Target, a bacterial four helix bundle protein: MEIVRIVYHLTKNWPREEMYGLTAQIRRAAVSIPANLAEGVGRGGPGEIGRFAQIALGSLYELDTLLYLGVELKYVPQTEVMPVRDRLTTLAKRISSFIRYQEDRK

Starting nanobody (VHH), numbered sequentially along the chain: QVQLVESGGGLVQAGDSLRLSCAASGLTSGIILMGWFRQAPGREREFVASITWRKGRTYGTDSVKGRFAISRDNAKNTMYLQMNSLKPEDTAVYYCAAWIVVGGELAQKYWGQGTQVTVSS

Folding the sequences together gives this model.
Amino acid sequence: MEIVRIVYHLTKNWPREEMYGLTAQIRRAAVSIPANLAEGVGRGGPGEIGRFAQIALGSLYELDTLLYLGVELKYVPQTEVMPVRDRLTTLAKRISSFIRYQEDRK
Amino acid sequence: QVQLVESGGGLVQAGDSLRLSCAASGLTSGIILMGWFRQAPGREREFVASITWRKGRTYGTDSVKGRFAISRDNAKNTMYLQMNSLKPEDTAVYYCAAWIVVGGELAQKYWGQGTQVTVSS
Repeated sequence: MEIVRIVYHLTKNWPREEMYGLTAQIRRAAVSIPANLAEGVGRGGPGEIGRFAQIALGSLYELDTLLYLGVELKYVPQTEVMPVRDRLTTLAKRISSFIRYQEDRK
Repeated sequence: QVQLVESGGGLVQAGDSLRLSCAASGLTSGIILMGWFRQAPGREREFVASITWRKGRTYGTDSVKGRFAISRDNAKNTMYLQMNSLKPEDTAVYYCAAWIVVGGELAQKYWGQGTQVTVSS
């Protein structure tokens, strides 16, 4: 997924001390988004699809929030994070609509 | 309305301990992250520590590692900062911050009023 690639690129030059700390947390959150969406679809049925989509949405919010913290810590400039936040805003709306659609089918 | 209320600040001697609390109320079901920041006179506000709300994962700045411990109690919507081995350099107003998702938008940052911590030598 393109967001995962972008996040790994944004964090590749962060301090080595963060490799097992904040960088790991951010990268884990990024990977969890597509992983949980795929898991929901693979299990099938609107109940399981909706549940895993909610987990993916939570990971999306975590990713966004931890990127904000990265800007606060001056590990990345806000100008490099803004395009990612725009993509995350769009994706969050799509996931939220998808969850609502699955809930209506239950 | 989101409200963050800090407590536990005060005047102490170097080497003492303090425990700060931050209670969150209002539309708090969407809390993603909470954290502590501090601002000393004439300096910019700096990050101290944060905790992810659901999983409880913590991160703290190097200047306080080993001395400060952040924790939370999800049932009470309360975050804590245990500050040990206080130094005069820790003197600052300490602010509680929360990142909360409301209405399906990305998280918004909310601040408490601040609580003064003064460490005399």

Every structure and outcome here is computed, so statements about binding are predictions rather than measurements.

## Variant 1: T52→L

The binder's T52, in CDR2, only grazes the target's Q25 and E62. With T52→L, the modelled interface is essentially unchanged, and the starting design remains the incumbent. The leucine rests against E62, and the binder's K55 gains a salt bridge to that glutamate, but these contacts bring no net benefit.

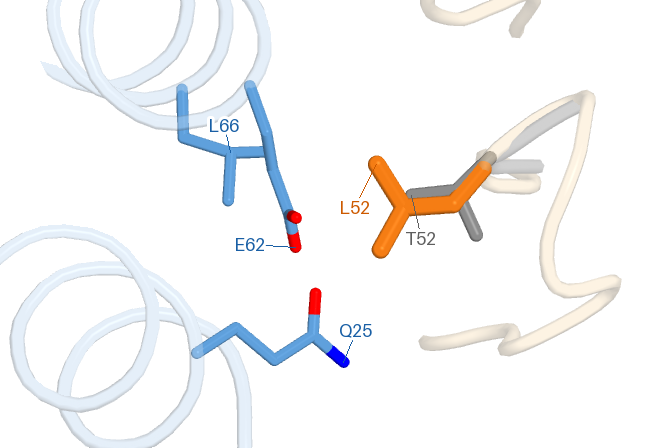
T52→L beside the target's Q25, E62 and L66, with the old side chain gray, the new one orange and target residues blue. Here and below, any dashes link polar atoms that lie close in one sampled model; the text follows the consensus of the predictions, so the two can differ.

## Variant 2: G104→Y

G104→Y adds a large side chain to CDR3, where the glycine hardly reaches the target's Y61. The predicted effect is neutral, so the mutation is not kept. The tyrosine meets the target's S96 and R100, which suggests that there is room here but little to gain.

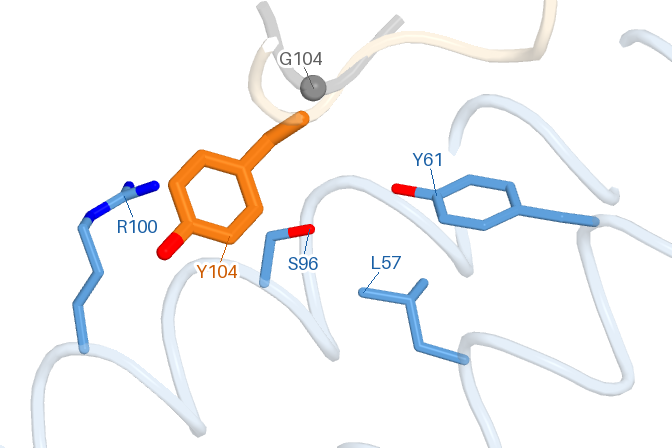
G104→Y with the target's Y61, S96 and R100.

## Variant 3: L106→Y

L106, also in CDR3, nestles among the target's Y61, D64, R85 and T89. L106→Y ranks far worse and is discarded. No reliable binding pose emerges, so there are no new contacts to read. A long, rigid ring with a polar tip may not fit the space that leucine fills.

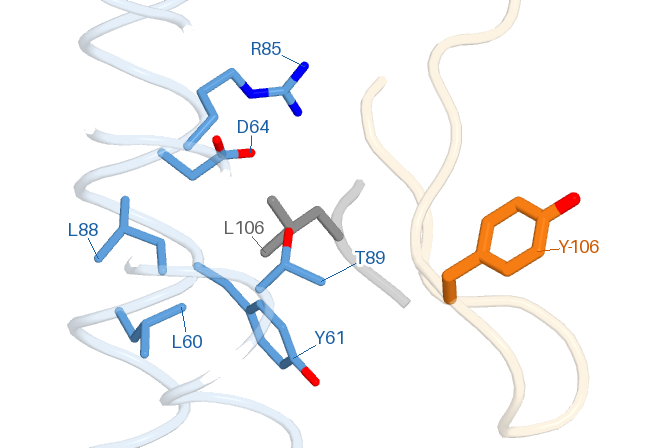
L106→Y, overlaid on the earlier design's pose, with the target's Y61, D64, R85 and T89.

## Variant 4: L33→R

L33→R alters a CDR1 residue that lies against the target's T65. The modelled interface improves greatly, making this variant the incumbent. The arginine forms a salt bridge with the target's E62, hydrogen-bonds to T65 and lies along T65, L66 and L69. The binder's W99 now reaches L69 too. Arginine probably suits this mixed surface because its long aliphatic stem covers nonpolar groups while its tip finds polar partners.

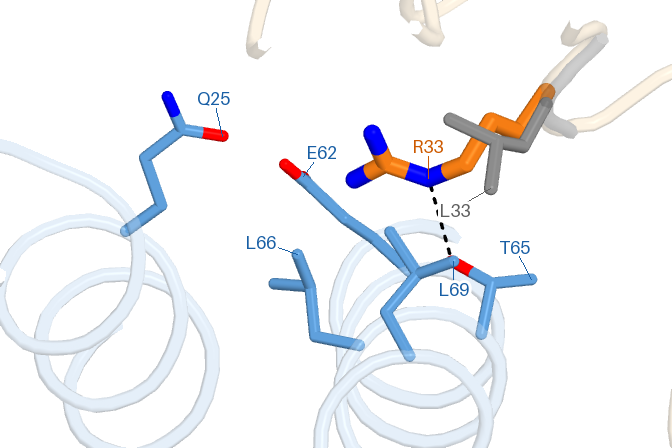
L33→R with the target's E62, T65, L66 and L69.

## Variant 5: L106→Q

In the incumbent, CDR3's L106 touches the target's Y61, D64, R85, L88 and T89. The L106→Q variant is expected to be a much weaker binder and is dropped. Glutamine hydrogen-bonds to T89 but gives up the leucine's packing, and the polar contact seems a poor substitute.

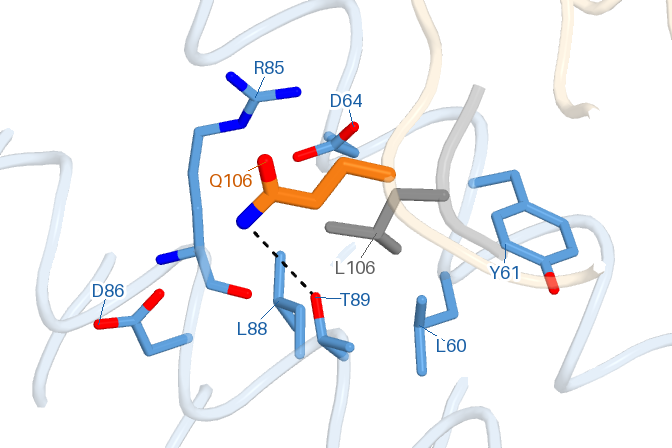
L106→Q with the target's Y61, D64, R85, L88 and T89.

## Variant 6: W99→L

The binder's W99, in CDR3, covers the target's T65, Y68 and L69. W99→L underperforms badly in silico, so tryptophan stays. The variant cannot be placed on the target with confidence. Leucine is hydrophobic too, but is probably too small to replace the broad indole ring.

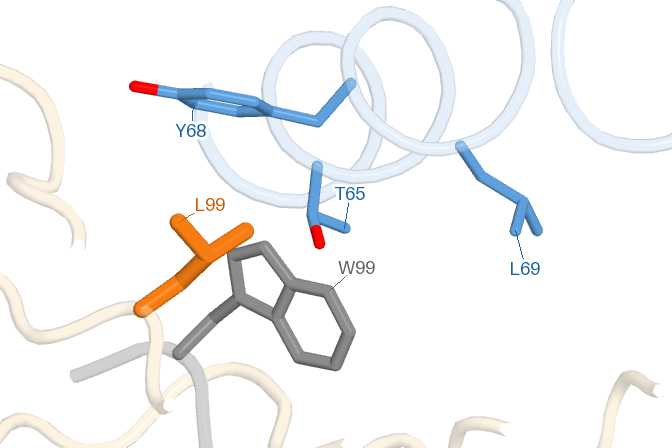
W99→L with the target's T65, Y68 and L69.

## Variant 7: L106→I

L106→I swaps in an isomer where the binder's leucine meets the target's Y61, D64, R85, L88 and T89. The predicted effect is strongly negative, and the incumbent stands. Isoleucine keeps contact with D64 and T89 but loses the rest. It branches closer to the backbone, so shape appears to matter here as well as hydrophobicity.

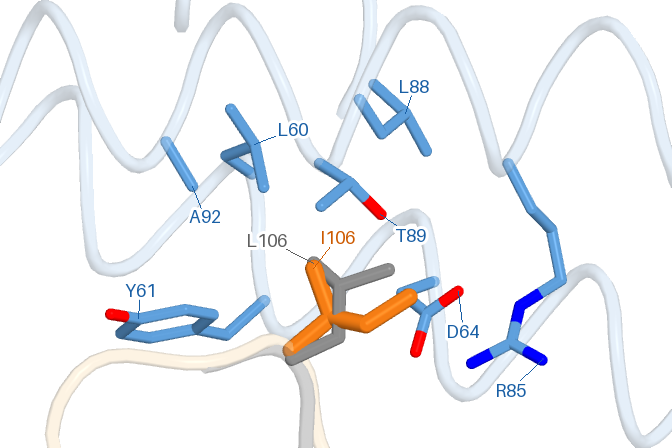
L106→I with the target's Y61, D64, R85, L88 and T89.

## Variant 8: T52→L

T52→L returns, now in a binder carrying R33, where the threonine just brushes the target's E62. The variant ranks better and becomes the incumbent. Leucine again sits against E62, while the binder's R33 loses its salt bridge to that residue. Closer packing may outweigh the loss, though the contacts do not settle why. A mutation that was neutral in one background can thus be favored in another.

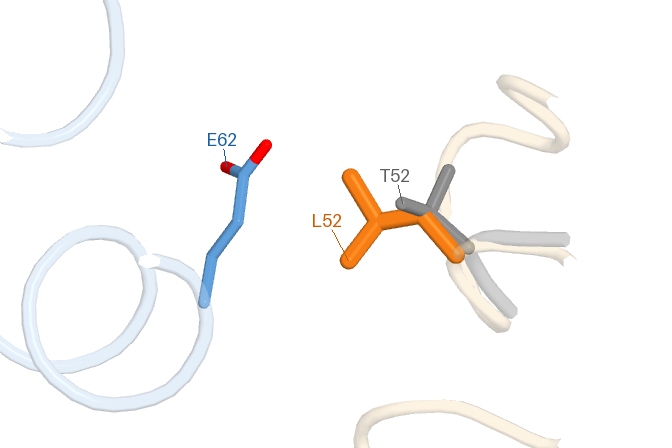
T52→L beside the target's E62.

## Variant 9: A107→P

A107, in CDR3, makes only glancing contact with the target's D64 and R85. A107→P outperforms the incumbent in silico and is carried forward. The proline ring settles against the target's Y61, D64 and T65. It probably adds a close-fitting surface, and its restricted backbone may also steady the loop next to the binder's L106.

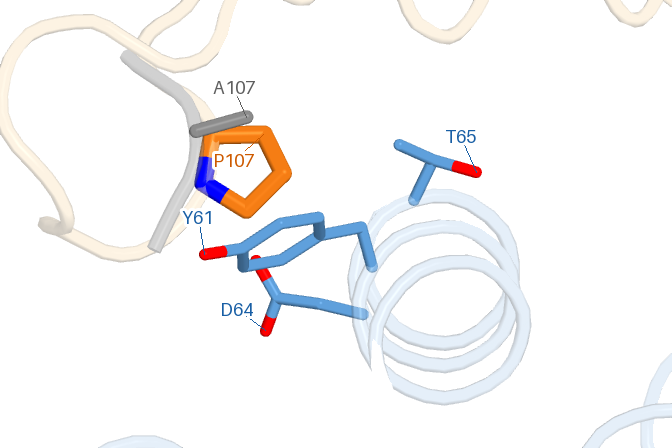
A107→P with the target's Y61, D64 and T65.

## Variant 10: L52→R

L52→R places a positive charge where the CDR2 leucine leans on the target's E62. The modelled interface deteriorates, and leucine is retained. Arginine keeps the packing and forms a salt bridge with E62, and the binder's R33 regains its own. These contacts do not explain the decline, although crowding positive charges around one glutamate could be costly.

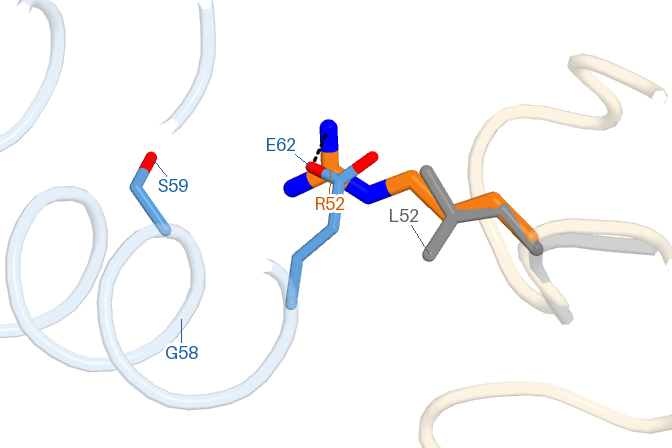
L52→R with the target's G58, S59 and E62.

## Variant 11: R57→K

The binder's R57, in CDR2, touches the target's Q25, forms a salt bridge with E62 and sits near the like-charged R28. R57→K ranks about level with the incumbent and is not adopted. Lysine keeps the Q25 contact and the proximity to R28 but loses the salt bridge, which therefore seems to contribute little.

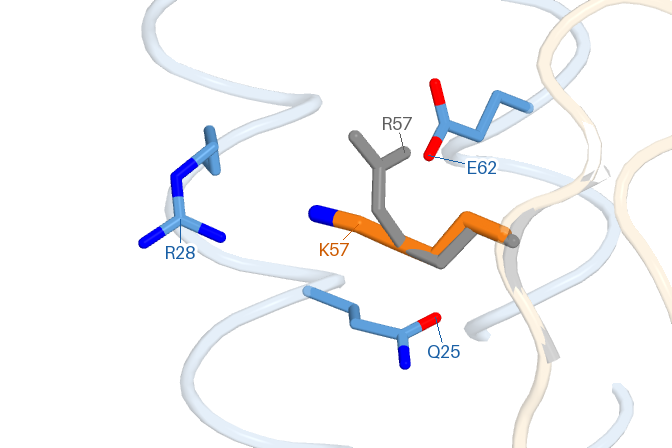
R57→K with the target's Q25, R28 and E62.

## Variant 12: K109→I

K109, near the end of CDR3, lies against the target's Y68 and hydrogen-bonds to it. The predicted effect of K109→I is positive, and the mutation joins the incumbent. Isoleucine keeps the packing without the hydrogen bond. A compact nonpolar side chain is plausibly a better partner for the aromatic ring than a flexible, charged one.

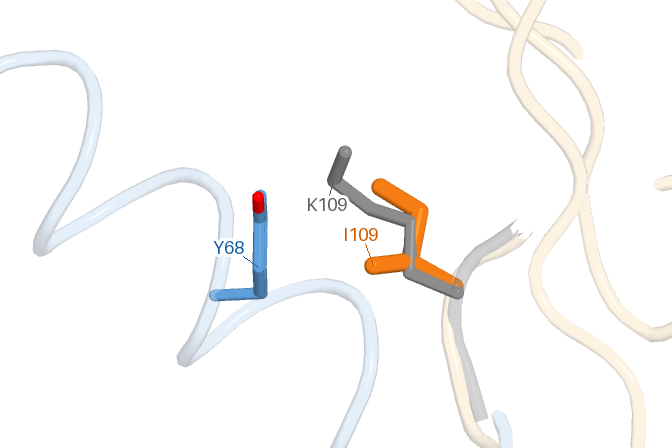
K109→I beside the target's Y68.

## Variant 13: P107→R

P107→R replaces the CDR3 proline that rests on the target's Y61, D64 and T65. This variant is expected to be a weaker binder, so proline stays. Arginine contacts the target's D64 and Y68, making both a salt bridge and a backbone hydrogen bond to D64. However, it leaves Y61 and T65 and approaches the positively charged R85. Lost packing, repulsion and a looser loop could each contribute.

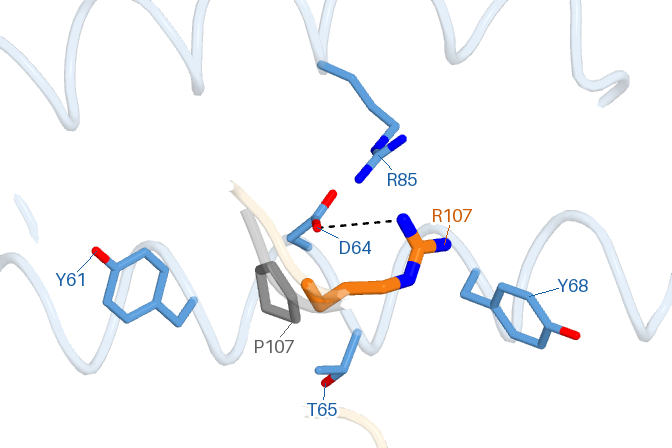
P107→R with the target's Y61, D64, T65, Y68 and R85.

## Variant 14: L106→F

The binder's L106 now fits against the target's D64, R85, L88 and T89. L106→F underperforms in silico and is set aside. The ring spreads across the target's L60, Y61, D64, L88, T89 and A92 but leaves R85, and the binder's P107 loses touch with D64. The extra bulk may displace the loop. Together with the tyrosine, glutamine and isoleucine results, this points to a site that favors leucine's particular size and shape.

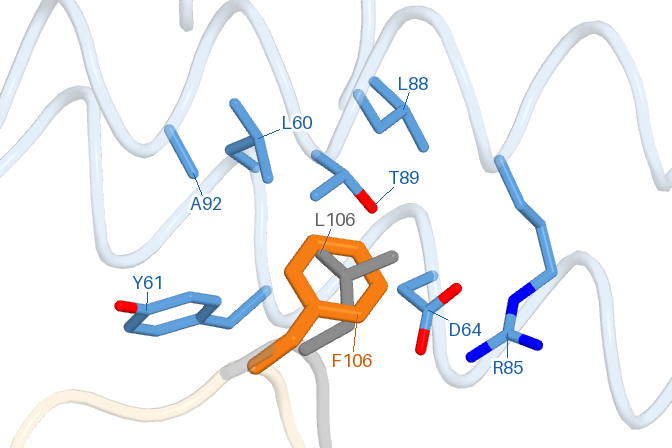
L106→F with the target's L60, Y61, D64, L88, T89 and A92.

## Variant 15: S50→Y

S50→Y enlarges a CDR2 residue that scarcely contacts the target's L69. The modelled interface deteriorates sharply, and the mutation is rejected. Tyrosine reaches the target's L22, Q25, L66 and L69 and hydrogen-bonds to Q25, while the binder's K55 gains a salt bridge with the target's E62. But the binder's T58 loses its backbone hydrogen bond to Q25, and its Y59 parts from the target's L73. The ring seems to make room at its neighbors' expense.

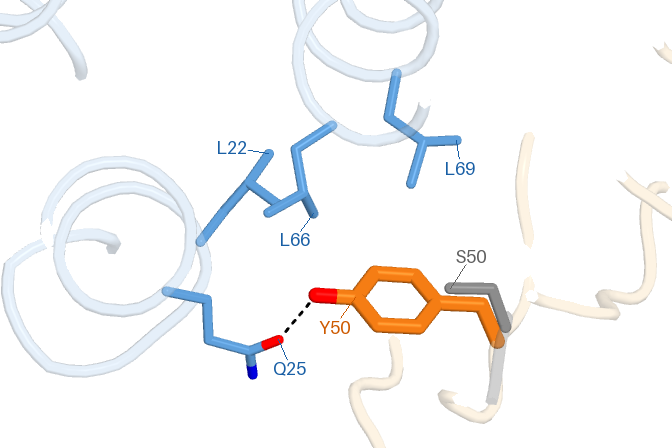
S50→Y with the target's L22, Q25, L66 and L69.

## Variant 16: W99→L

W99→L is tested on the current incumbent, whose CDR3 tryptophan still spans the target's T65, Y68 and L69. It ranks far worse and is dropped, again without a dependable pose. The mutations adopted in the meantime apparently cannot make up for losing the large ring.

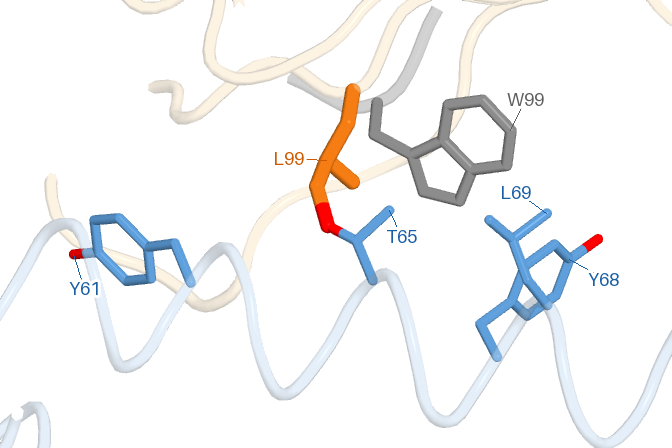
W99→L with the target's Y61, T65, Y68 and L69.

## Variant 17: Y59→R

The binder's Y59, in CDR2, hydrogen-bonds to the target's E18 and lies against E18, G21, L22 and L73. For Y59→R the predicted effect is negative, so tyrosine remains. Arginine forms a salt bridge with E18 but forfeits the ring's packing. The binder's R33 also loses contact with the target's L66, and its T58 loses the backbone hydrogen bond to Q25. Tyrosine probably suits the site because it serves both the glutamate and the nonpolar surface beside it.

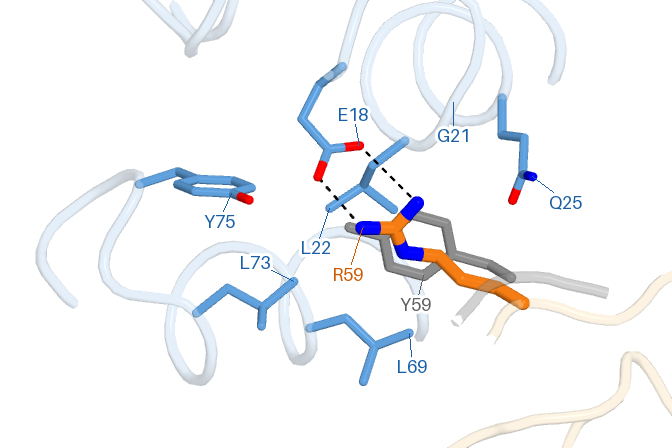
Y59→R with the target's E18, G21, L22, Q25 and L73.

## Variant 18: S50→R

S50→R puts a long, charged side chain in CDR2 where serine only skims the target's L69. The variant is expected to be a far weaker binder and is not kept. Its pose is too uncertain to interpret, but the tyrosine and arginine results together suggest little room for a large residue here.

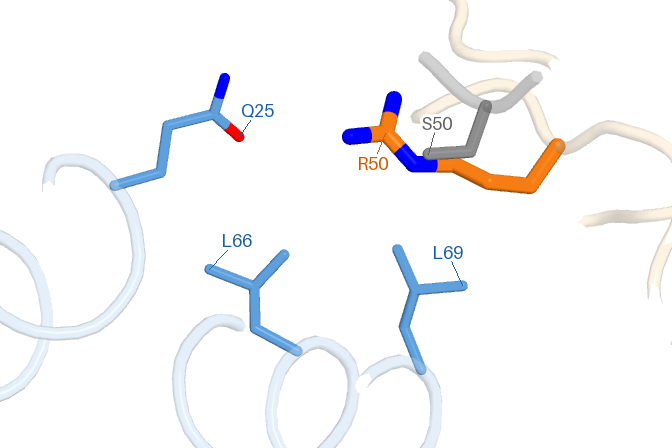
S50→R with the target's Q25, L66 and L69.

## The final design and what the target favors

The best design is variant 12, carrying L33→R + T52→L + A107→P + K109→I. It ranks far better than the starting nanobody, and its interface is predicted with confidence.

Final sequence: QVQLVESGGGLVQAGDSLRLSCAASGLTSGIIRMGWFRQAPGREREFVASILWRKGRTYGTDSVKGRFAISRDNAKNTMYLQMNSLKPEDTAVYYCAAWIVVGGELPQIYWGQGTQVTVSS

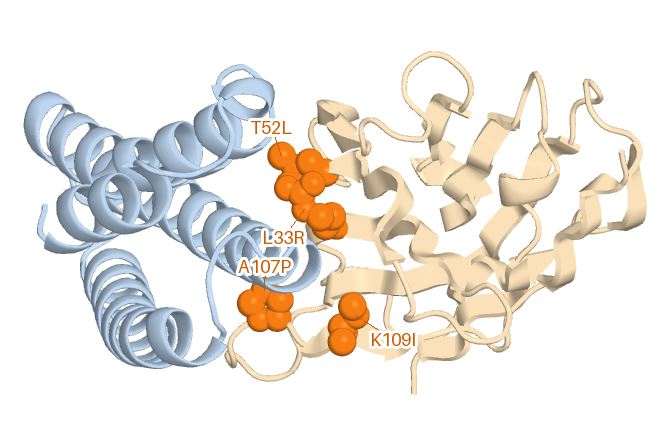
The whole final complex, with the target pale blue, the binder pale orange and side chains that differ from the start as orange spheres.

The predictions favor close coverage of the target helix running from Y61 to L73. On the binder, that means a broad aromatic W99 over the target's T65, Y68 and L69, and a long R33 that hydrogen-bonds to T65 while lying along T65 and L66. Compact nonpolar residues complete the fit, with L52 against the target's E62, P107 against Y61, D64 and T65, and I109 against Y68.

On either side, the binder's position 106 favors leucine over every alternative tried against the target's D64, R85, L88 and T89, and position 59 favors tyrosine's mix of packing and hydrogen bonding around E18. The framework also contributes in the model, through F47 against the target's L69 and L73 and salt bridges from E44 and R45 to the target's K74 and E72, though these positions are untested. Binder positions 57 and 104 tolerate the mutations tried.

The predictions argue against shrinking the binder's W99, reshaping L106 or putting bulk at position 50. They also disfavor adding arginine simply because an acidic target residue is near. At binder positions 52, 59 and 107 it makes a salt bridge, yet each variant ranks worse than the design it came from.